Designing a nanobody against a cupin domain-containing protein

Target, a cupin domain-containing protein: MGKTGPDDDRGGDFSPVTAPQRAGERSVFACVSEVRPYRLMQGIVARAVHGEHVTVSVVDLEANLSMPEHRHLNEQVGVVLRGELTFTIGGETRRRRAGDMWVIPPGVPHHVVVGAEGCTVVESFAPPRTDWEDLERLEPGAGAWPG

Starting nanobody, numbered sequentially along the chain: QVQLVESGGGLVQAGGSLRLSCAASGRISRSAAMGWFRQAPGKEREIVGAILGRADRTYYADSVRGRVTISRDYAQNTVYLQMNSLKPEDTAVYYCAAGRNQGIGVGDDDEWYAYWGQGTQVTVSS

In silico complex, binder last:
């Protein structure tokens, strides 16, 4: 069973990025400007929250970025919030603009070319991106969206 | 400065096994994708397999599936390639590579990898 690990290694323990948790209470709210971002690679910054079963991320991609083909075991679904990109998923290529969506089934190869004005997307992953747990975090701040 | 050093190559008879090691020094993210590639004489360099972040997320090329295992010693910042049931066509220079990404995915294309070792020769005799 290829996987990122059982959910109880990472899932079920959701913490907000803006404040320490108080005893006996958990916050389920966050906002893009307050989370500490991840730099996933040059030109890609993700601001994410992790639930028990999913990760949701708002991702800023720099203009004209061309990502080589890659894959991951997490299923990914997403939507463009700002700008555009050209997505190749499993060999099918489509341009995606604000409001356009996609599904990347687990393990399916994909690559993307980002438009000239950059792009902001929401992406969700299931199971959660527990591989992000040990990444260094950047300081909080406004992303390109909501602007 | 990031440096990758492969070791463990050599001459082995068909059907044999070898374990290659890749020691990383300098600042490499523990979640960075790490890959093993090989280049046979007269051929393009090709992926053998890769590991994304933690040791349980691995990918292997079809040509070696079932015969190789990639593992990672996170504390020692070392990646291993265990090769079993070796064939003469596995003869190549084997390279370790470290990715440009942390937490995106595993890629077959060598342009996904920013740092490369010098390579270690593996020769499989009949």

All structures and binding outcomes here are computed predictions, and none has been measured.

Is the Y59N/G105D mutant a predicted gain, loss or neutral change for binding?

Prediction: A large loss against the starting nanobody, our initial reference. Binder Y59 in CDR2 only grazes target R71, and binder G105 in CDR3 lies lightly against target H70 and R71. The mutant has no reliable pose, and such faint contacts do not explain why. The loop may need glycine's small size or flexibility, but the changes are not tested separately.

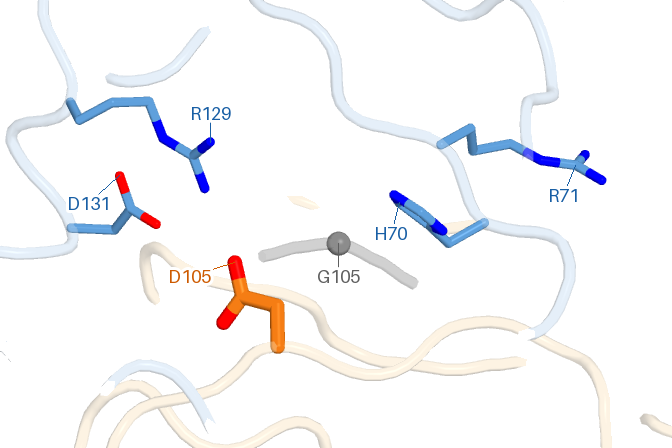
G105D laid onto the reference pose near target H70, R71, R129 and D131, with the old residue gray, the new one orange and the target's residues blue. These views use one predicted model apiece and draw its polar contacts as dashes; the text counts only contacts that most of the models share.

Does R57D/G103W favour or disfavour predicted binding?

Prediction: It strongly disfavours binding. In the reference, CDR2 residue R57 hydrogen-bonds to target T130 and rests on D131, while the backbone of CDR3 residue G103 bonds to target R129 and W132. The mutant cannot be placed with confidence. Aspartate may be repelled by target D131, and tryptophan may crowd a spot where the binder's backbone comes close.

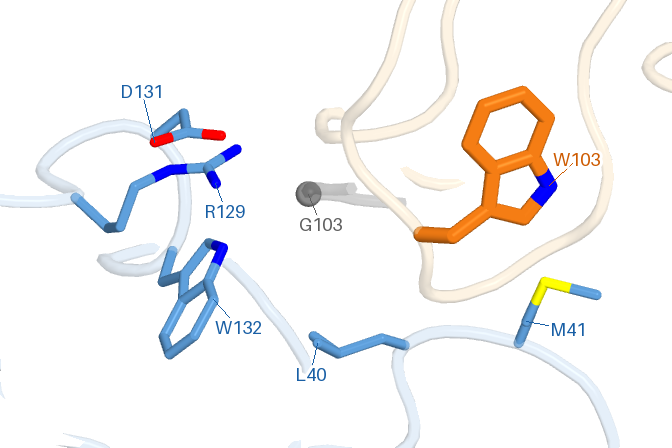
G103W laid onto the reference pose, with target L40, M41, R129, D131 and W132.

Could R27Y/L52P boost the predicted affinity for the target?

Prediction: No, it likely reduces it sharply. Binder R27 in CDR1 has no lasting contact, and L52 in CDR2 just brushes target R129 and D131. No dependable pose emerges, although there is little direct contact to lose. Proline restricts the backbone and cannot donate a backbone hydrogen bond, so it may distort CDR2.

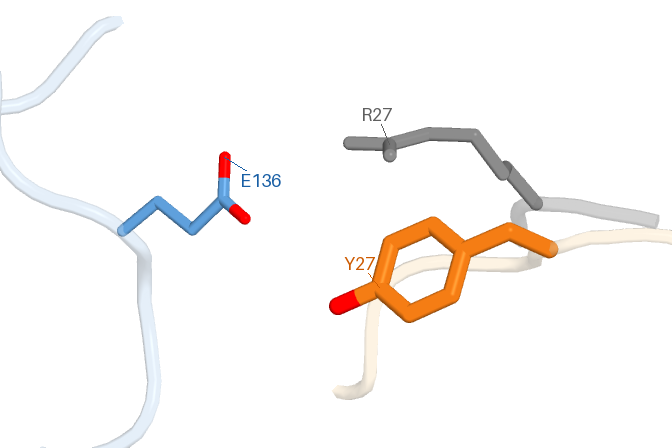
R27Y laid onto the reference pose, with target E136.

With R27S/Y59V, is the binder expected to become less sticky toward the target?

Prediction: Yes, plainly less sticky. Binder R27 has no steady partner and Y59 only skims target R71, yet the mutant's pose is uncertain. The contacts leave this result unexplained, and the starting nanobody remains the reference.

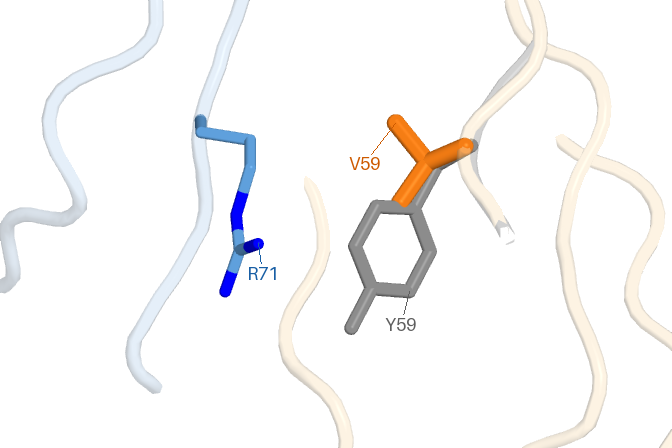
Y59V laid onto the reference pose, with target R71.

Is Q102I/W112V favourable or unfavourable for predicted binding?

Prediction: Very unfavourable. Both positions are in CDR3. Binder Q102 hydrogen-bonds to the backbone of target R39 and L40 and lies against L40 and L135. Binder W112 covers target M67, P68 and H70 and bonds to the backbone of P68 and E69. The mutant finds no convincing pose. Valine is probably too small to replace the ring's broad surface, though losing the polar glutamine could also matter.

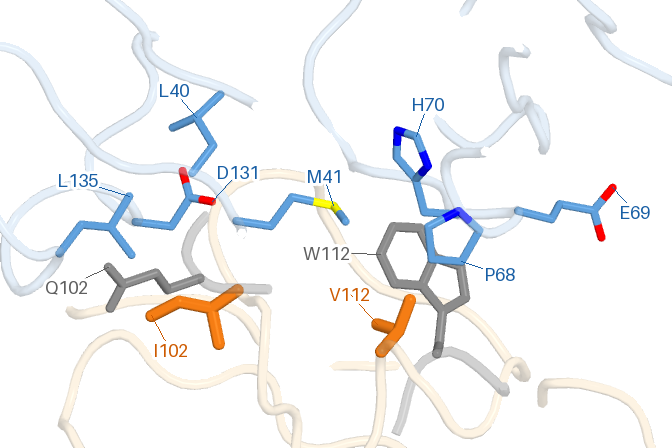
W112V and Q102I, with target L40, M41, P68, E69, H70, D131 and L135.

For predicted binding, is R57K/V106T an upgrade or a downgrade?

Prediction: A clear downgrade. Binder R57 contacts target T130 and D131, and V106 in CDR3 pairs backbone to backbone with target R71. Lysine keeps the charge and threonine roughly keeps the shape, but the mutant has no trustworthy pose. Arginine's broader bonding group or valine's nonpolar surface may matter.

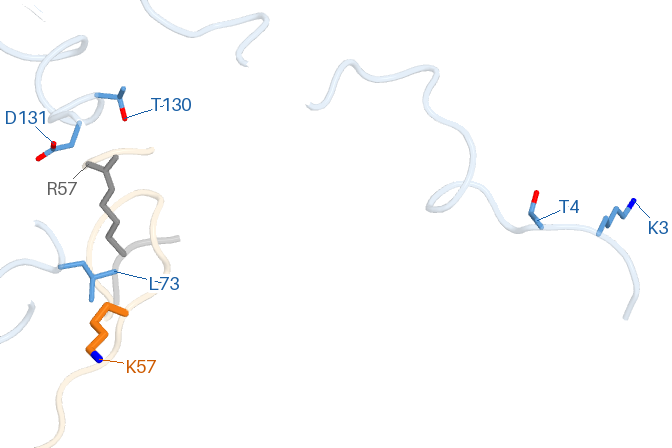
R57K, with target K3, T4, L73, T130 and D131.

Does I104L/G107S count as a gain, a loss or neutral for predicted binding?

Prediction: A large gain, and this mutant becomes the reference. In CDR3, I104 sits against target L40, M41, M67 and H70, with its backbone bonded to R129. Leucine keeps all of this except the L40 contact. G107 only grazes target E69 and H70, whereas serine hydrogen-bonds to the backbone of E69.

The pose also shifts. In CDR1, R30 and S31 gain hydrogen bonds to target D134, and S31 settles against it. Binder R57 gives up its bond to target T130, and Q102 its bonds to R39 and L40. Leucine may fit the largely nonpolar patch better while serine anchors the loop, but neither can be credited alone.

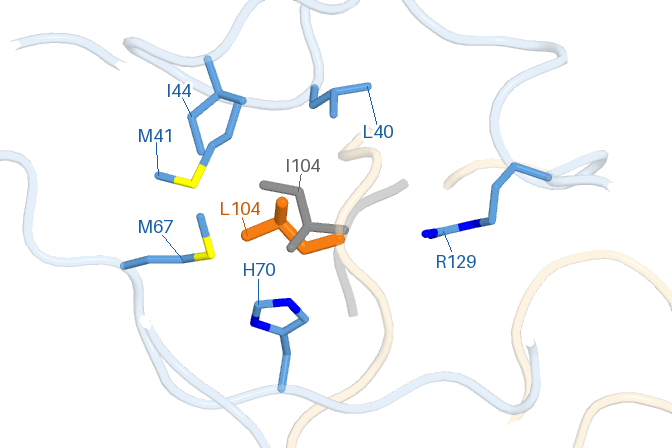
I104L, with target L40, M41, I44, M67, H70 and R129.

Is L52I/W112F expected to favour or disfavour binding?

Prediction: It clearly favours binding, so both changes join the reference. Isoleucine at binder position 52 rests on target D131, as leucine does in the shifted pose. W112 lies on target P68 and H70, and phenylalanine keeps only P68. Elsewhere, binder R30 gains packing and a salt bridge with target D134, and Q102 comes against target M41. Aromatic rings stack well on proline, and the smaller ring may let other contacts settle, although L52I could equally be responsible.

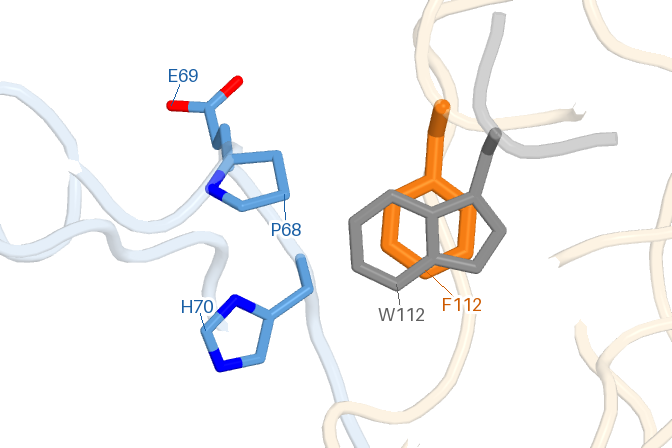
W112F, with target P68, E69 and H70.

Could L104V/G105L raise the binder's predicted affinity?

Prediction: No, it likely lowers it greatly. Binder L104 now nestles among target M41, M67, P68 and H70, and G105 passes lightly by R71, R129 and D131. The mutant has no reliable pose. Valine may be too short for the patch. Leucine at 105, like aspartate before it, may also add bulk where the loop has little room.

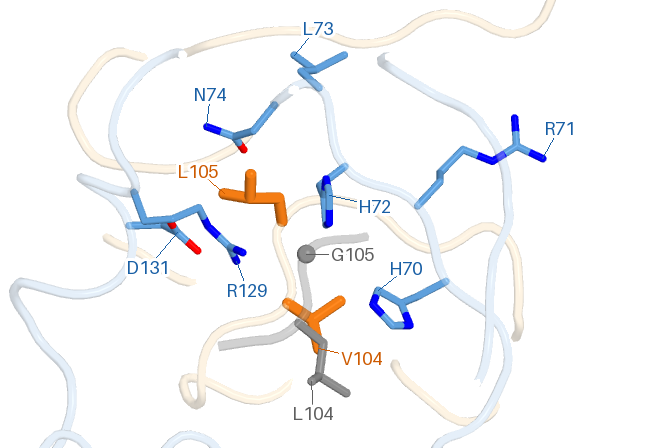
L104V and G105L, with target H70, R71, H72, L73, N74, R129 and D131.

Does Y59Q/F112D make the binder less sticky in the model?

Prediction: Yes, much less sticky. In the current reference, binder Y59 lies on target H72 and L73 and bonds to the L73 backbone. Glutamine keeps that packing, adds R71 and bonds to R71 instead. Aspartate at 112 hardly reaches target P68 and brings a negative charge near E69. Binder S31 loses its bond to target L135, V106 its packing on R71, and S107 its bond to E69. Since glutamine stays well engaged, losing the ring at 112 is a plausible cause, though it is not isolated.

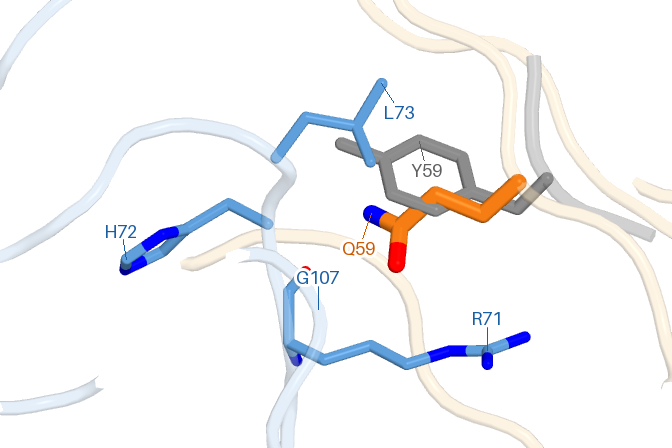
Y59Q, with target R71, H72, L73 and G107.

Would S29P/F112R be favourable or unfavourable for computed binding?

Prediction: Strongly unfavourable. Binder position 29 in CDR1 only brushes target D134 as either serine or proline, and arginine at 112 still rests on target P68. The visible loss is at binder S31, which no longer bonds to target D131 and D134 or packs against D134. Proline may reshape CDR1, or arginine may be a poor substitute for an aromatic ring.

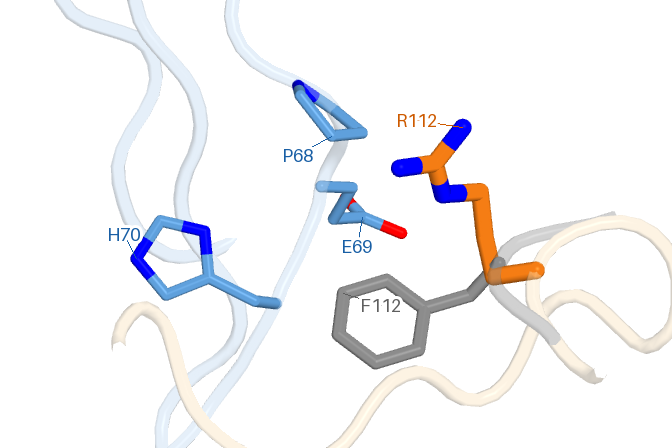
F112R, with target P68, E69 and H70.

Is G103V/D108W a predicted upgrade or downgrade for binding?

Prediction: A steep downgrade. The backbone of binder G103 bonds to target L40, R129 and W132, and D108 in CDR3 forms a salt bridge with target R71. The mutant cannot be confidently placed. Tryptophan removes the charge that pairs with R71, and valine probably obstructs the close approach that glycine allows.

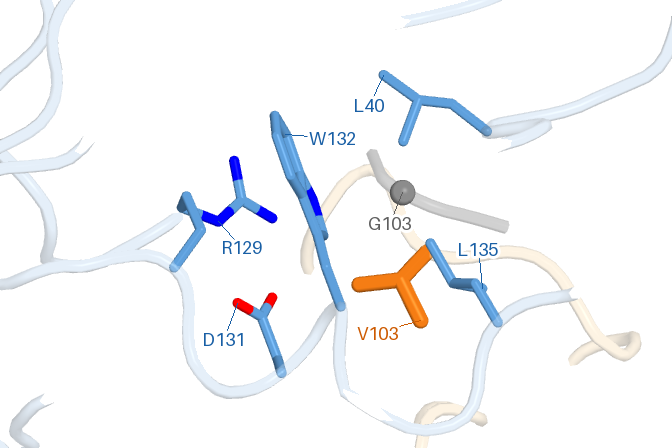
G103V, with target L40, R129, D131, W132 and L135.

Should R57I/G103V be labelled a gain, a loss or neutral for predicted binding?

Prediction: A large loss. Binder R57 rests on target P127, whereas isoleucine meets V17 and L73 in a shifted pose. V103 keeps the backbone bond with target L40 and presses on D131, W132 and L135, but loses the bonds to R129 and W132. Binder R30 and S31 lose their hydrogen bonds to target D134, and the R30 salt bridge to D134 goes too. Every replacement of G103 comes with another change, but together they suggest that a side chain here displaces useful backbone bonds.

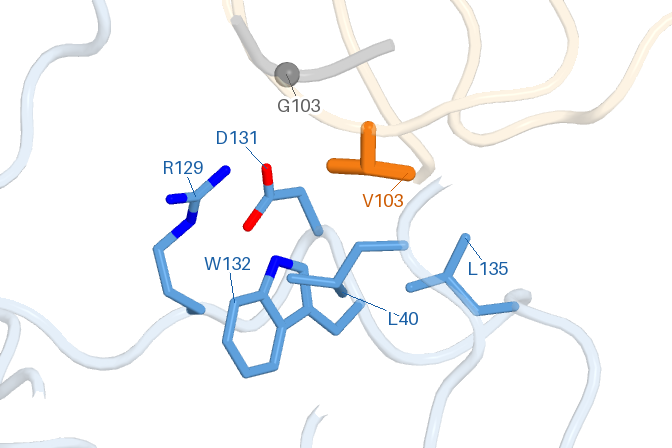
G103V, with target L40, R129, D131, W132 and L135.

In the model, does S31Q/Y59V favour or disfavour binding?

Prediction: It heavily disfavours binding. Binder S31 hydrogen-bonds to the backbone of target D131, D134 and L135, while glutamine merely leans on D131 and D134. Valine at 59 touches target R71 but gives up tyrosine's hold on H72 and L73. The salt bridge from binder R54 in CDR2 to target E133 also disappears. Glutamine seems too long for serine's close bonding, and valine too short for tyrosine's reach.

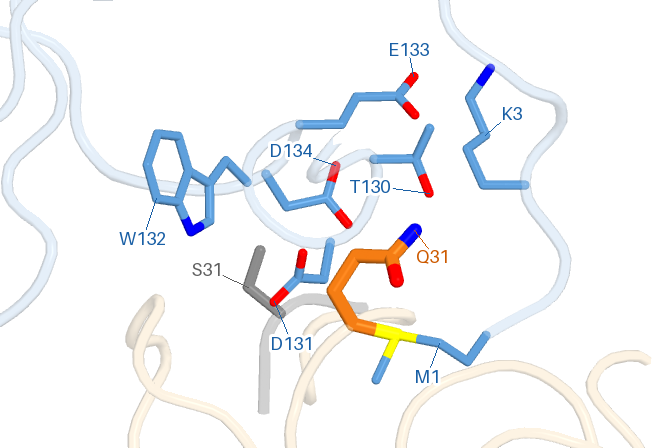
S31Q, with target M1, K3, T130, D131, W132, E133 and D134.

Could N101I/S107F boost predicted binding?

Prediction: No, it likely weakens it considerably. In CDR3, N101 bonds to the backbone of target D134, and S107 to that of E69. Neither nonpolar side chain can form such a bond, and neither finds a steady contact. Binder S31 also loses its bond to target L135, and Y59 its packing on H72 and bond to L73. Small polar residues appear to suit these spots better.

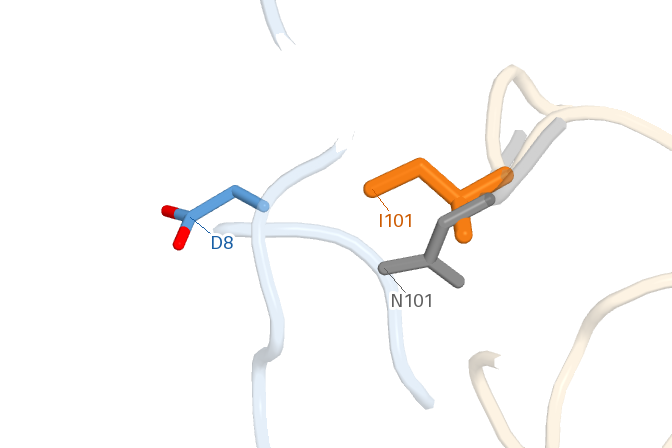
N101I, with the reference binder laid onto the mutant's pose, and target D8.

Which design ranks best overall?

Prediction: The nanobody carrying L52I/I104L/G107S/W112F, which has a confidently modelled interface and far better predicted binding than the start.

Final sequence: QVQLVESGGGLVQAGGSLRLSCAASGRISRSAAMGWFRQAPGKEREIVGAIIGRADRTYYADSVRGRVTISRDYAQNTVYLQMNSLKPEDTAVYYCAAGRNQGLGVSDDDEFYAYWGQGTQVTVSS

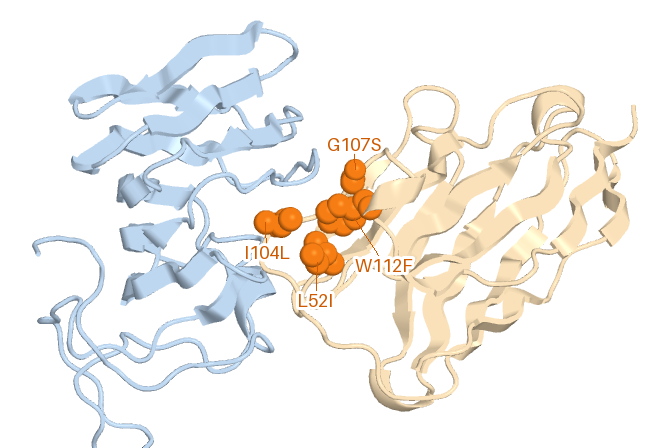
The whole final complex, with the target pale blue, the binder pale orange and the side chains that differ from the start as orange spheres.

What does this target want from a binder?

The predictions favour a CDR3 that lies close against the target, with glycine at 103 bonding through its backbone to target L40, R129 and W132. They favour leucine at 104 against target M41, M67, P68 and H70, glycine at 105, and V106 pairing with the backbone of target R71. Small polar side chains suit binder positions 31, 101 and 107, where they meet the target backbone around D131 to L135 and at E69.

The best model also places aromatic rings at binder 112, on target P68, and at 59, along H72 and L73, with I52 resting on D131. Its salt bridges pair binder R30 with target E133 and D134, binder R54 with E133, and binder D108 with R71.

The predictions argue against side chains at 103 or 105, proline at 29 or 52, nonaromatic residues at 59 or 112, and larger replacements for the small hydrogen-bonding residues. Because every mutant carries paired changes, these preferences for individual positions remain inferences.